Mutations in a minibinder against a Methylobacterium histidine kinase

The target was a histidine kinase from Methylobacterium, possibly a single domain of it.

Target sequence: MSNVVPLLRPRPAPDAAARATASVVSDLVTIAEQLHDIGARAAFLGRPRGETERTVQMVLDAVTSIERALDTITDGGDYTPF

Starting binder: EEEEELEELAEALEELDDEELEEVAERAFREYRRKKREIRRRYRGKRPSKEYRRAMRELHSEFRRFWNIFWAARRR

This is the structural model for those sequences.
Amino acid sequence: MSNVVPLLRPRPAPDAAARATASVVSDLVTIAEQLHDIGARAAFLGRPRGETERTVQMVLDAVTSIERALDTITDGGDYTPF
Amino acid sequence: EEEEELEELAEALEELDDEELEEVAERAFREYRRKKREIRRRYRGKRPSKEYRRAMRELHSEFRRFWNIFWAARRR
């Protein structure tokens, strides 16, 4: 009901919001892939074993956190990017 | 049954010296890169699709499991 008072057109919010969400999802996917590659490369720096294990583990944990954030954005909302 | 494969891997790694372990890790890294290239090629232009993300997550999970076993074996 309410078709009169707020005649100020919001910008095309549904398409813009979907594109903004897709952009954030795409960026997070890219960052997670880069972090995984960095963690894998860190395994071969020739550093002492304890440092290497801790570094690789922490980077891979960060990747897991990003993957969980992606699940939240794509599974817990109305977002369906197909 | 899946745990039998992981136990066999852990036992095999515990028998290796440091140089042999390094060679195993290098092979695992080469396999990871090969599989990653195949997934990226298969889904070229379709990122970040659900299918691409699932395939990459499975690959990352396999590599993470390998590292967990690998570092556990080296702590001895």

Every structure and binding outcome described here was predicted by computation, not measured.

1. The P48T+H60R form of the binder was predicted to grip the target far more tightly than the starting design, and became the reference. In helix 3, R60 kept the contact with target H36, added V63 and turned a hydrogen bond with E67 into a salt bridge. Loop residue T48 still lay against target V25 and S26 but lost V29. The new charge pair probably helped, although neither mutation was tested alone.

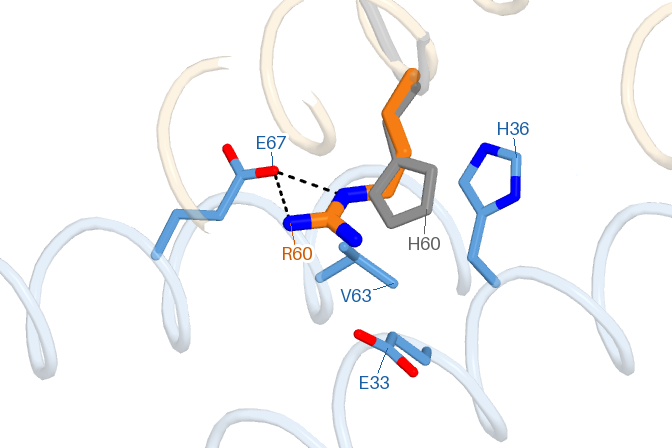
H60R beside target E33, H36, V63 and E67, with the old side chain gray, the new one orange and target residues blue. These views use one predicted model apiece and draw its polar contacts as dashes; only those that persist from model to model count as bonds in the text.

2. With R47V+R75V, the binder was expected to bind less avidly than the reference, which was kept. Loop position 47 only grazed target V29 with either side chain. Near the C-terminus, R75 had paired with target E53 and rested on R49, whereas valine merely brushed E53. Losing that salt bridge was the likelier cost.

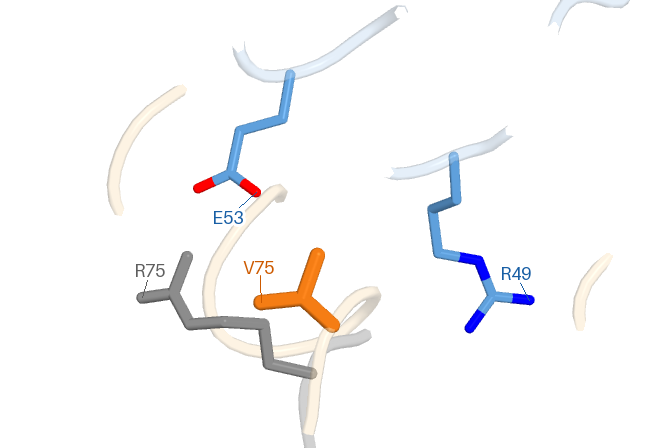
R75V with target R49 and E53.

3. The E26R+F70S mutant was compared with the reference, and its predicted binding was judged about equivalent, so it was not adopted. Position 26 in helix 2 leaned on target F44 as either glutamate or arginine, suggesting that charge mattered little to this contact. Position 70 in helix 3 made no lasting contact in either form.

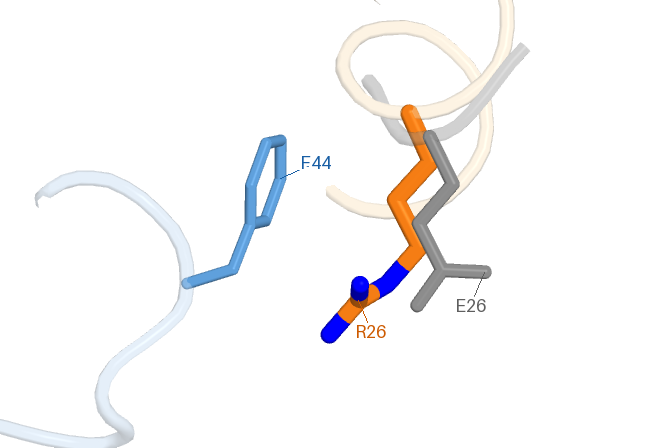
E26R next to target F44.

4. Predicted affinity for A10L+R64W was compromised, and the reference stood. In helix 3, R64 had formed a salt bridge with target D61 and a hydrogen bond to the L60 backbone. Tryptophan gave up both, though it touched target H36, V56 and L60 and hydrogen-bonded to H36. The ring apparently could not make up for arginine's polar links. Position 10 in helix 1 stayed off the interface.

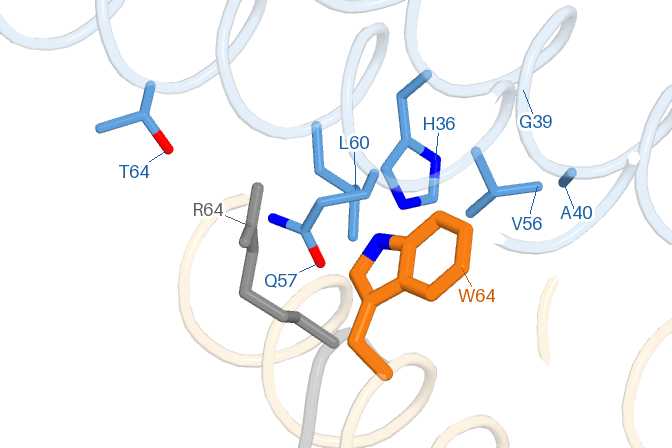
R64W among target residues including H36, V56 and L60.

5. When R40N+R47W was put into the binder, predicted affinity fell sharply, and the pair was dropped. No reliable pose emerged, so the new contacts were unknown. Asparagine, short and neutral, could not reproduce the salt bridge from R40 in helix 2 to target E33, but a bulky tryptophan in the loop near target V29 may also have hurt.

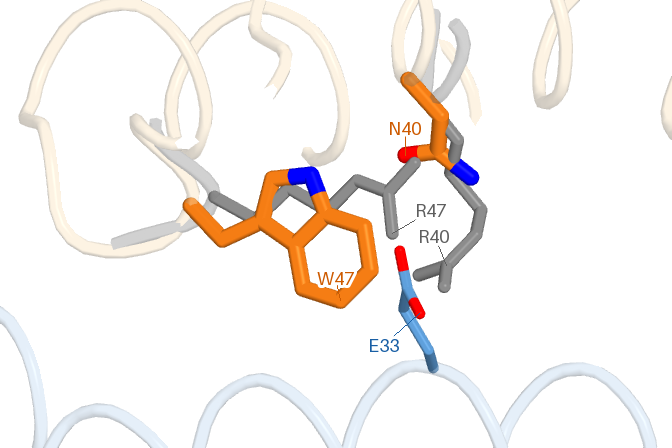
R40N and R47W, shown with target E33.

6. Modelled binding by the A25E+R53K mutant trailed that of the reference, which remained in place. In helix 3, K53 kept a hydrogen bond to target T74 and paired with D71, but traded arginine's packing on V29 and T74 for L70. In helix 2, E25 still met target F44, placing a charge against an aromatic ring. Either change could have been responsible.

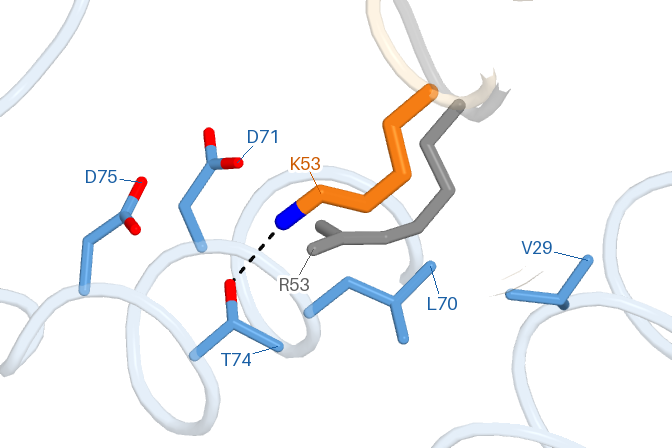
R53K with target V29, L70, D71, T74 and D75.

7. The E26D+K50E+R60I form was predicted to grip the target far less tightly, and was discarded. It could not be placed on the target with confidence. Isoleucine removed the charge that had paired binder R60 with target E67, a plausible cause. However, D26 also shortened a side chain that had touched target F44, and E50 reversed a helix 3 charge near target T74.

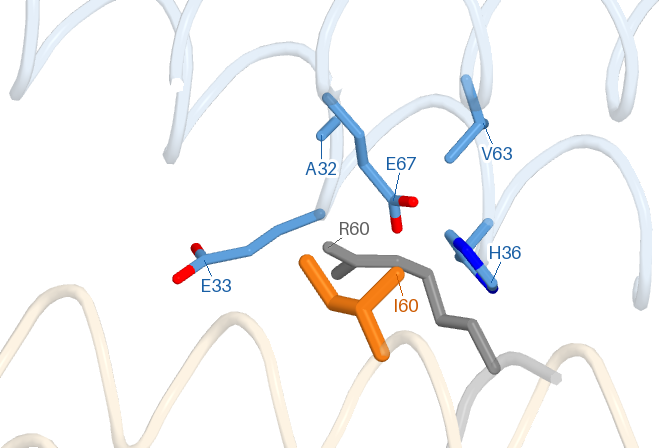
R60I with target A32, E33, H36, V63 and E67.

8. With E1S+E26R+R76Q, the binder was expected to bind more avidly, and this mutant became the reference. R26 stayed against target F44. Neither S1 nor Q76, at the two ends of the chain, engaged the target steadily, and binder M56 lost its contact with target E33. Removing R76 may have eased repulsion from target R49, which it had skimmed, but the contacts offered no clear explanation.

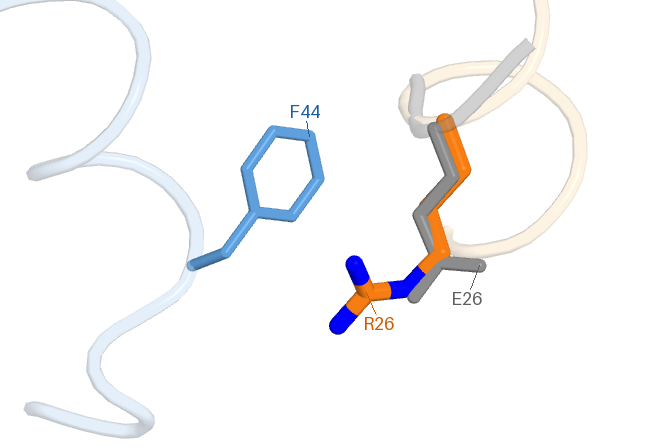
E26R alongside target F44.

9. The F29L+E51G mutant was weighed against the reference, and its predicted binding was judged better, so both mutations were carried forward. In helix 2, the smaller L29 retained target F44 but no longer reached A40, while position 51 in helix 3 had no stable contact. Binder D18 gained a salt bridge to target R49, yet links to target D37, A40 and the L60 backbone were lost elsewhere, leaving the cause uncertain.

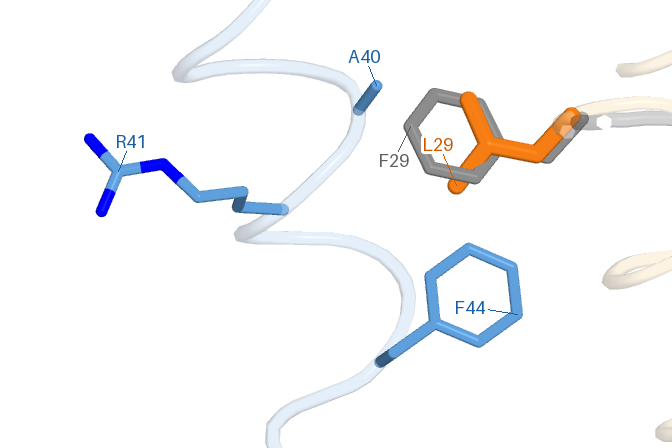
F29L with target A40, R41 and F44.

10. Computed affinity for R33E+W71F was essentially unaltered, and the reference was retained. In helix 3, F71 covered target E53 and V56 as tryptophan had, with T52 replacing Q57, which instead hydrogen-bonded to binder R64 and N68. A smaller aromatic ring thus seemed adequate. Binder position 33 in helix 2 had no regular partner either way.

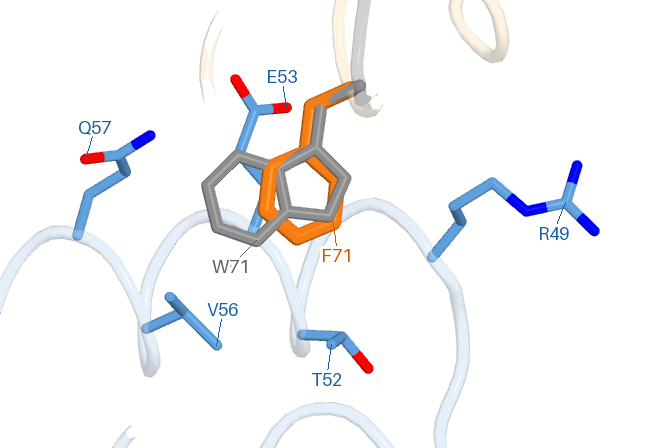
W71F with target R49, T52, E53, V56 and Q57.

11. When T48V+Y52E was introduced, predicted affinity fell steeply, and neither mutation was kept. In helix 3, Y52 had both lain against target E33 and hydrogen-bonded to it. Glutamate did neither and may have been repelled by that acid. In the binder's loop, V48 held target S26 but lost V25, which could have added to the damage.

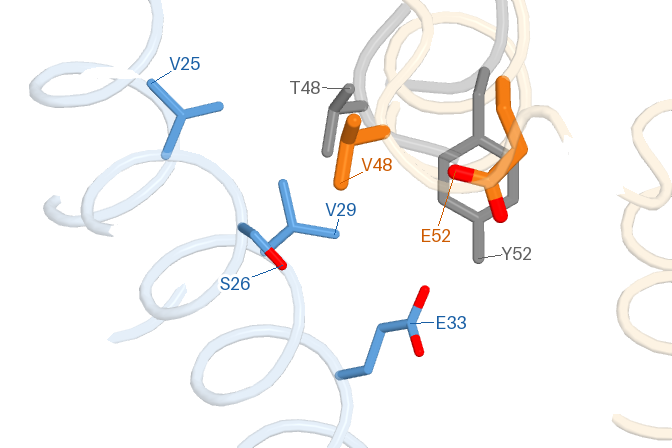
T48V and Y52E with target V25, S26, V29 and E33.

12. Predicted binding by V24A+R42K+Y52V fell short of the reference, and the mutant was set aside. V52 touched target L70 instead of E33, and the binder shifted. New contacts formed with target D37 and T74, but binder Y32 lost target H36 and binder D18 lost target R49. Since positions 24 and 42 in helix 2 made no steady contacts, the shift suggested that tyrosine had helped fix the pose.

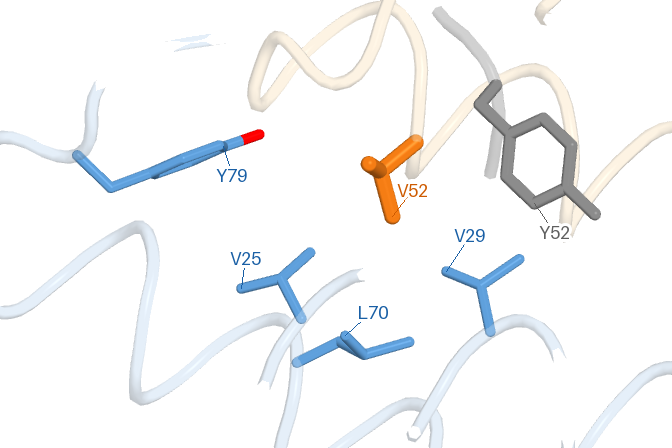
Y52V with target V25, V29, L70 and Y79, the old binder superimposed on the new pose.

13. The L29F+F63Y form was modelled as gripping less tightly, so L29 and F63 stayed. Both new rings reached target A40, with F29 keeping target F44 and Y63, in helix 3, keeping target H36. Binder Y32 also regained its hydrogen bond to target D37. These added contacts did not explain the decline. It agreed with mutant 9 in suggesting a preference for leucine, though the tyrosine hydroxyl may have carried its own cost.

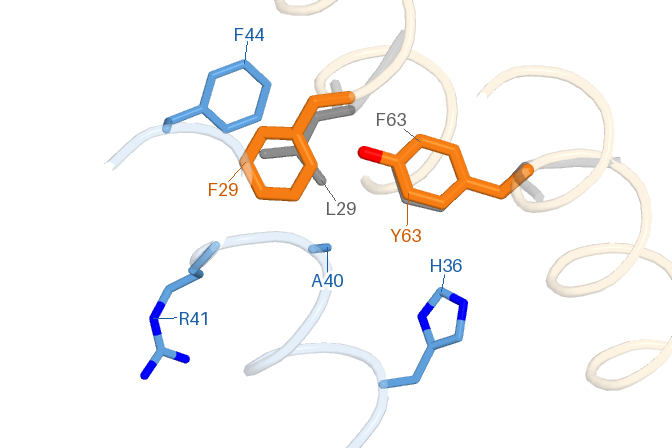
L29F and F63Y with target H36, A40, R41 and F44.

14. With K50E+R57M, the binder was expected to bind much less avidly, and the reference was unchanged. K50 had formed a salt bridge with target D75, whereas E50 set one acid beside another. Further along helix 3, methionine preserved the packing of R57 against target E67 but lost its salt bridges to E67 and D71. Both mutations probably weakened attraction to this acidic stretch.

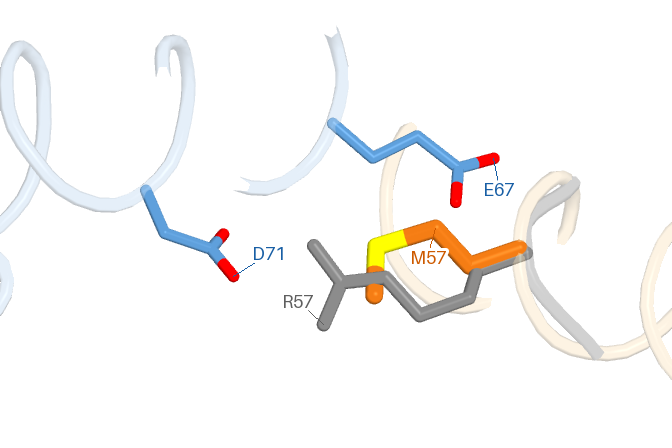
R57M with target E67 and D71.

15. The L6A+A28N mutant was set against the reference, and its computed binding was judged better, making it the new reference. Neither position 6 in helix 1 nor position 28 in helix 2 held a target contact before or after. Elsewhere, binder F63 gained target A40 and L60, and binder R64 recovered its hydrogen bond to the L60 backbone, while binder D18 lost its salt bridge. The effect was presumably indirect, perhaps a resettling of the helices.

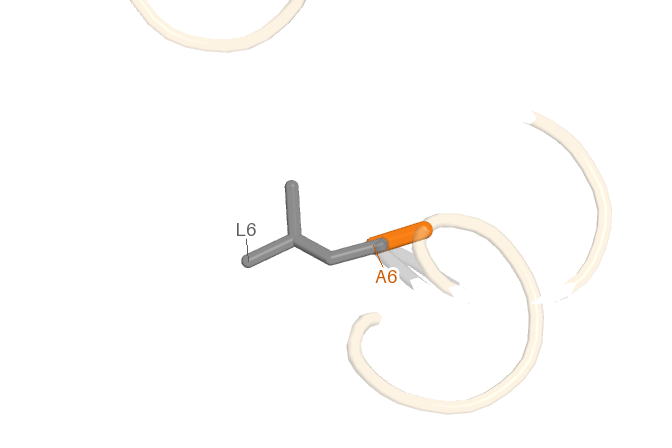
L6A, with no target residue near enough to be drawn.

16. Predicted affinity for R60E+R75K was severely compromised, and the mutant was rejected. It yielded no trustworthy pose. K75 conserved the charge that had paired with target E53, whereas E60 put an acid where arginine had paired with target E67. Repulsion there was the more likely cause, consistent with mutants 1 and 7.

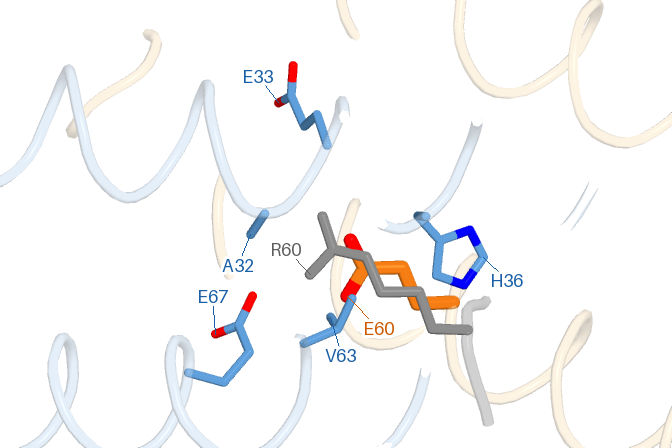
R60E with target A32, E33, H36, V63 and E67.

The best design overall was mutant 15, which carried E1S+L6A+E26R+A28N+F29L+P48T+E51G+H60R+R76Q. It was predicted to bind far better than the starting design, with a confidently modelled interface.

Final binder: SEEEEAEELAEALEELDDEELEEVARRNLREYRRKKREIRRRYRGKRTSKGYRRAMRELRSEFRRFWNIFWAARRQ

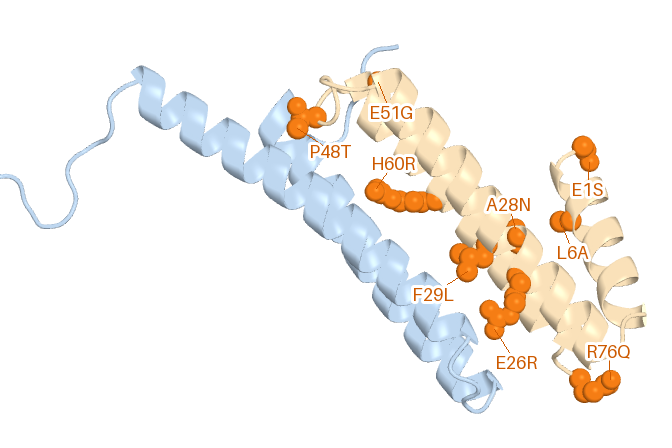
The whole final complex, with the target pale blue, the binder pale orange and side chains that differ from the start as orange spheres.

Taken together, the predictions favored positive side chains facing the target's acidic helices. Binder R60 paired with target E67, R57 with E67 and D71, R53 with D71, R64 with D61, R75 with E53, R40 with E33, and K36 with D37. Arginine at position 60 had the most consistent support, although every mutant combined changes, so individual contributions remained inferences.

Between these charges, the favored design used binder Y52 and Y32 to hydrogen-bond to target E33 and H36, and T48 to cover target V25 and S26. Binder A25, R26, L29 and W67 gathered around target F44, and binder F63 rested on target H36, A40 and L60. Leucine appeared preferable to phenylalanine at binder position 29, while either tryptophan or phenylalanine seemed to serve at 71.

The predictions disfavored mutants that placed acids at binder positions 25, 50, 52 or 60, removed Y52, or replaced the salt-bridging arginines with neutral residues. Extra packing did not reliably improve predicted binding, whereas changes away from the interface sometimes did.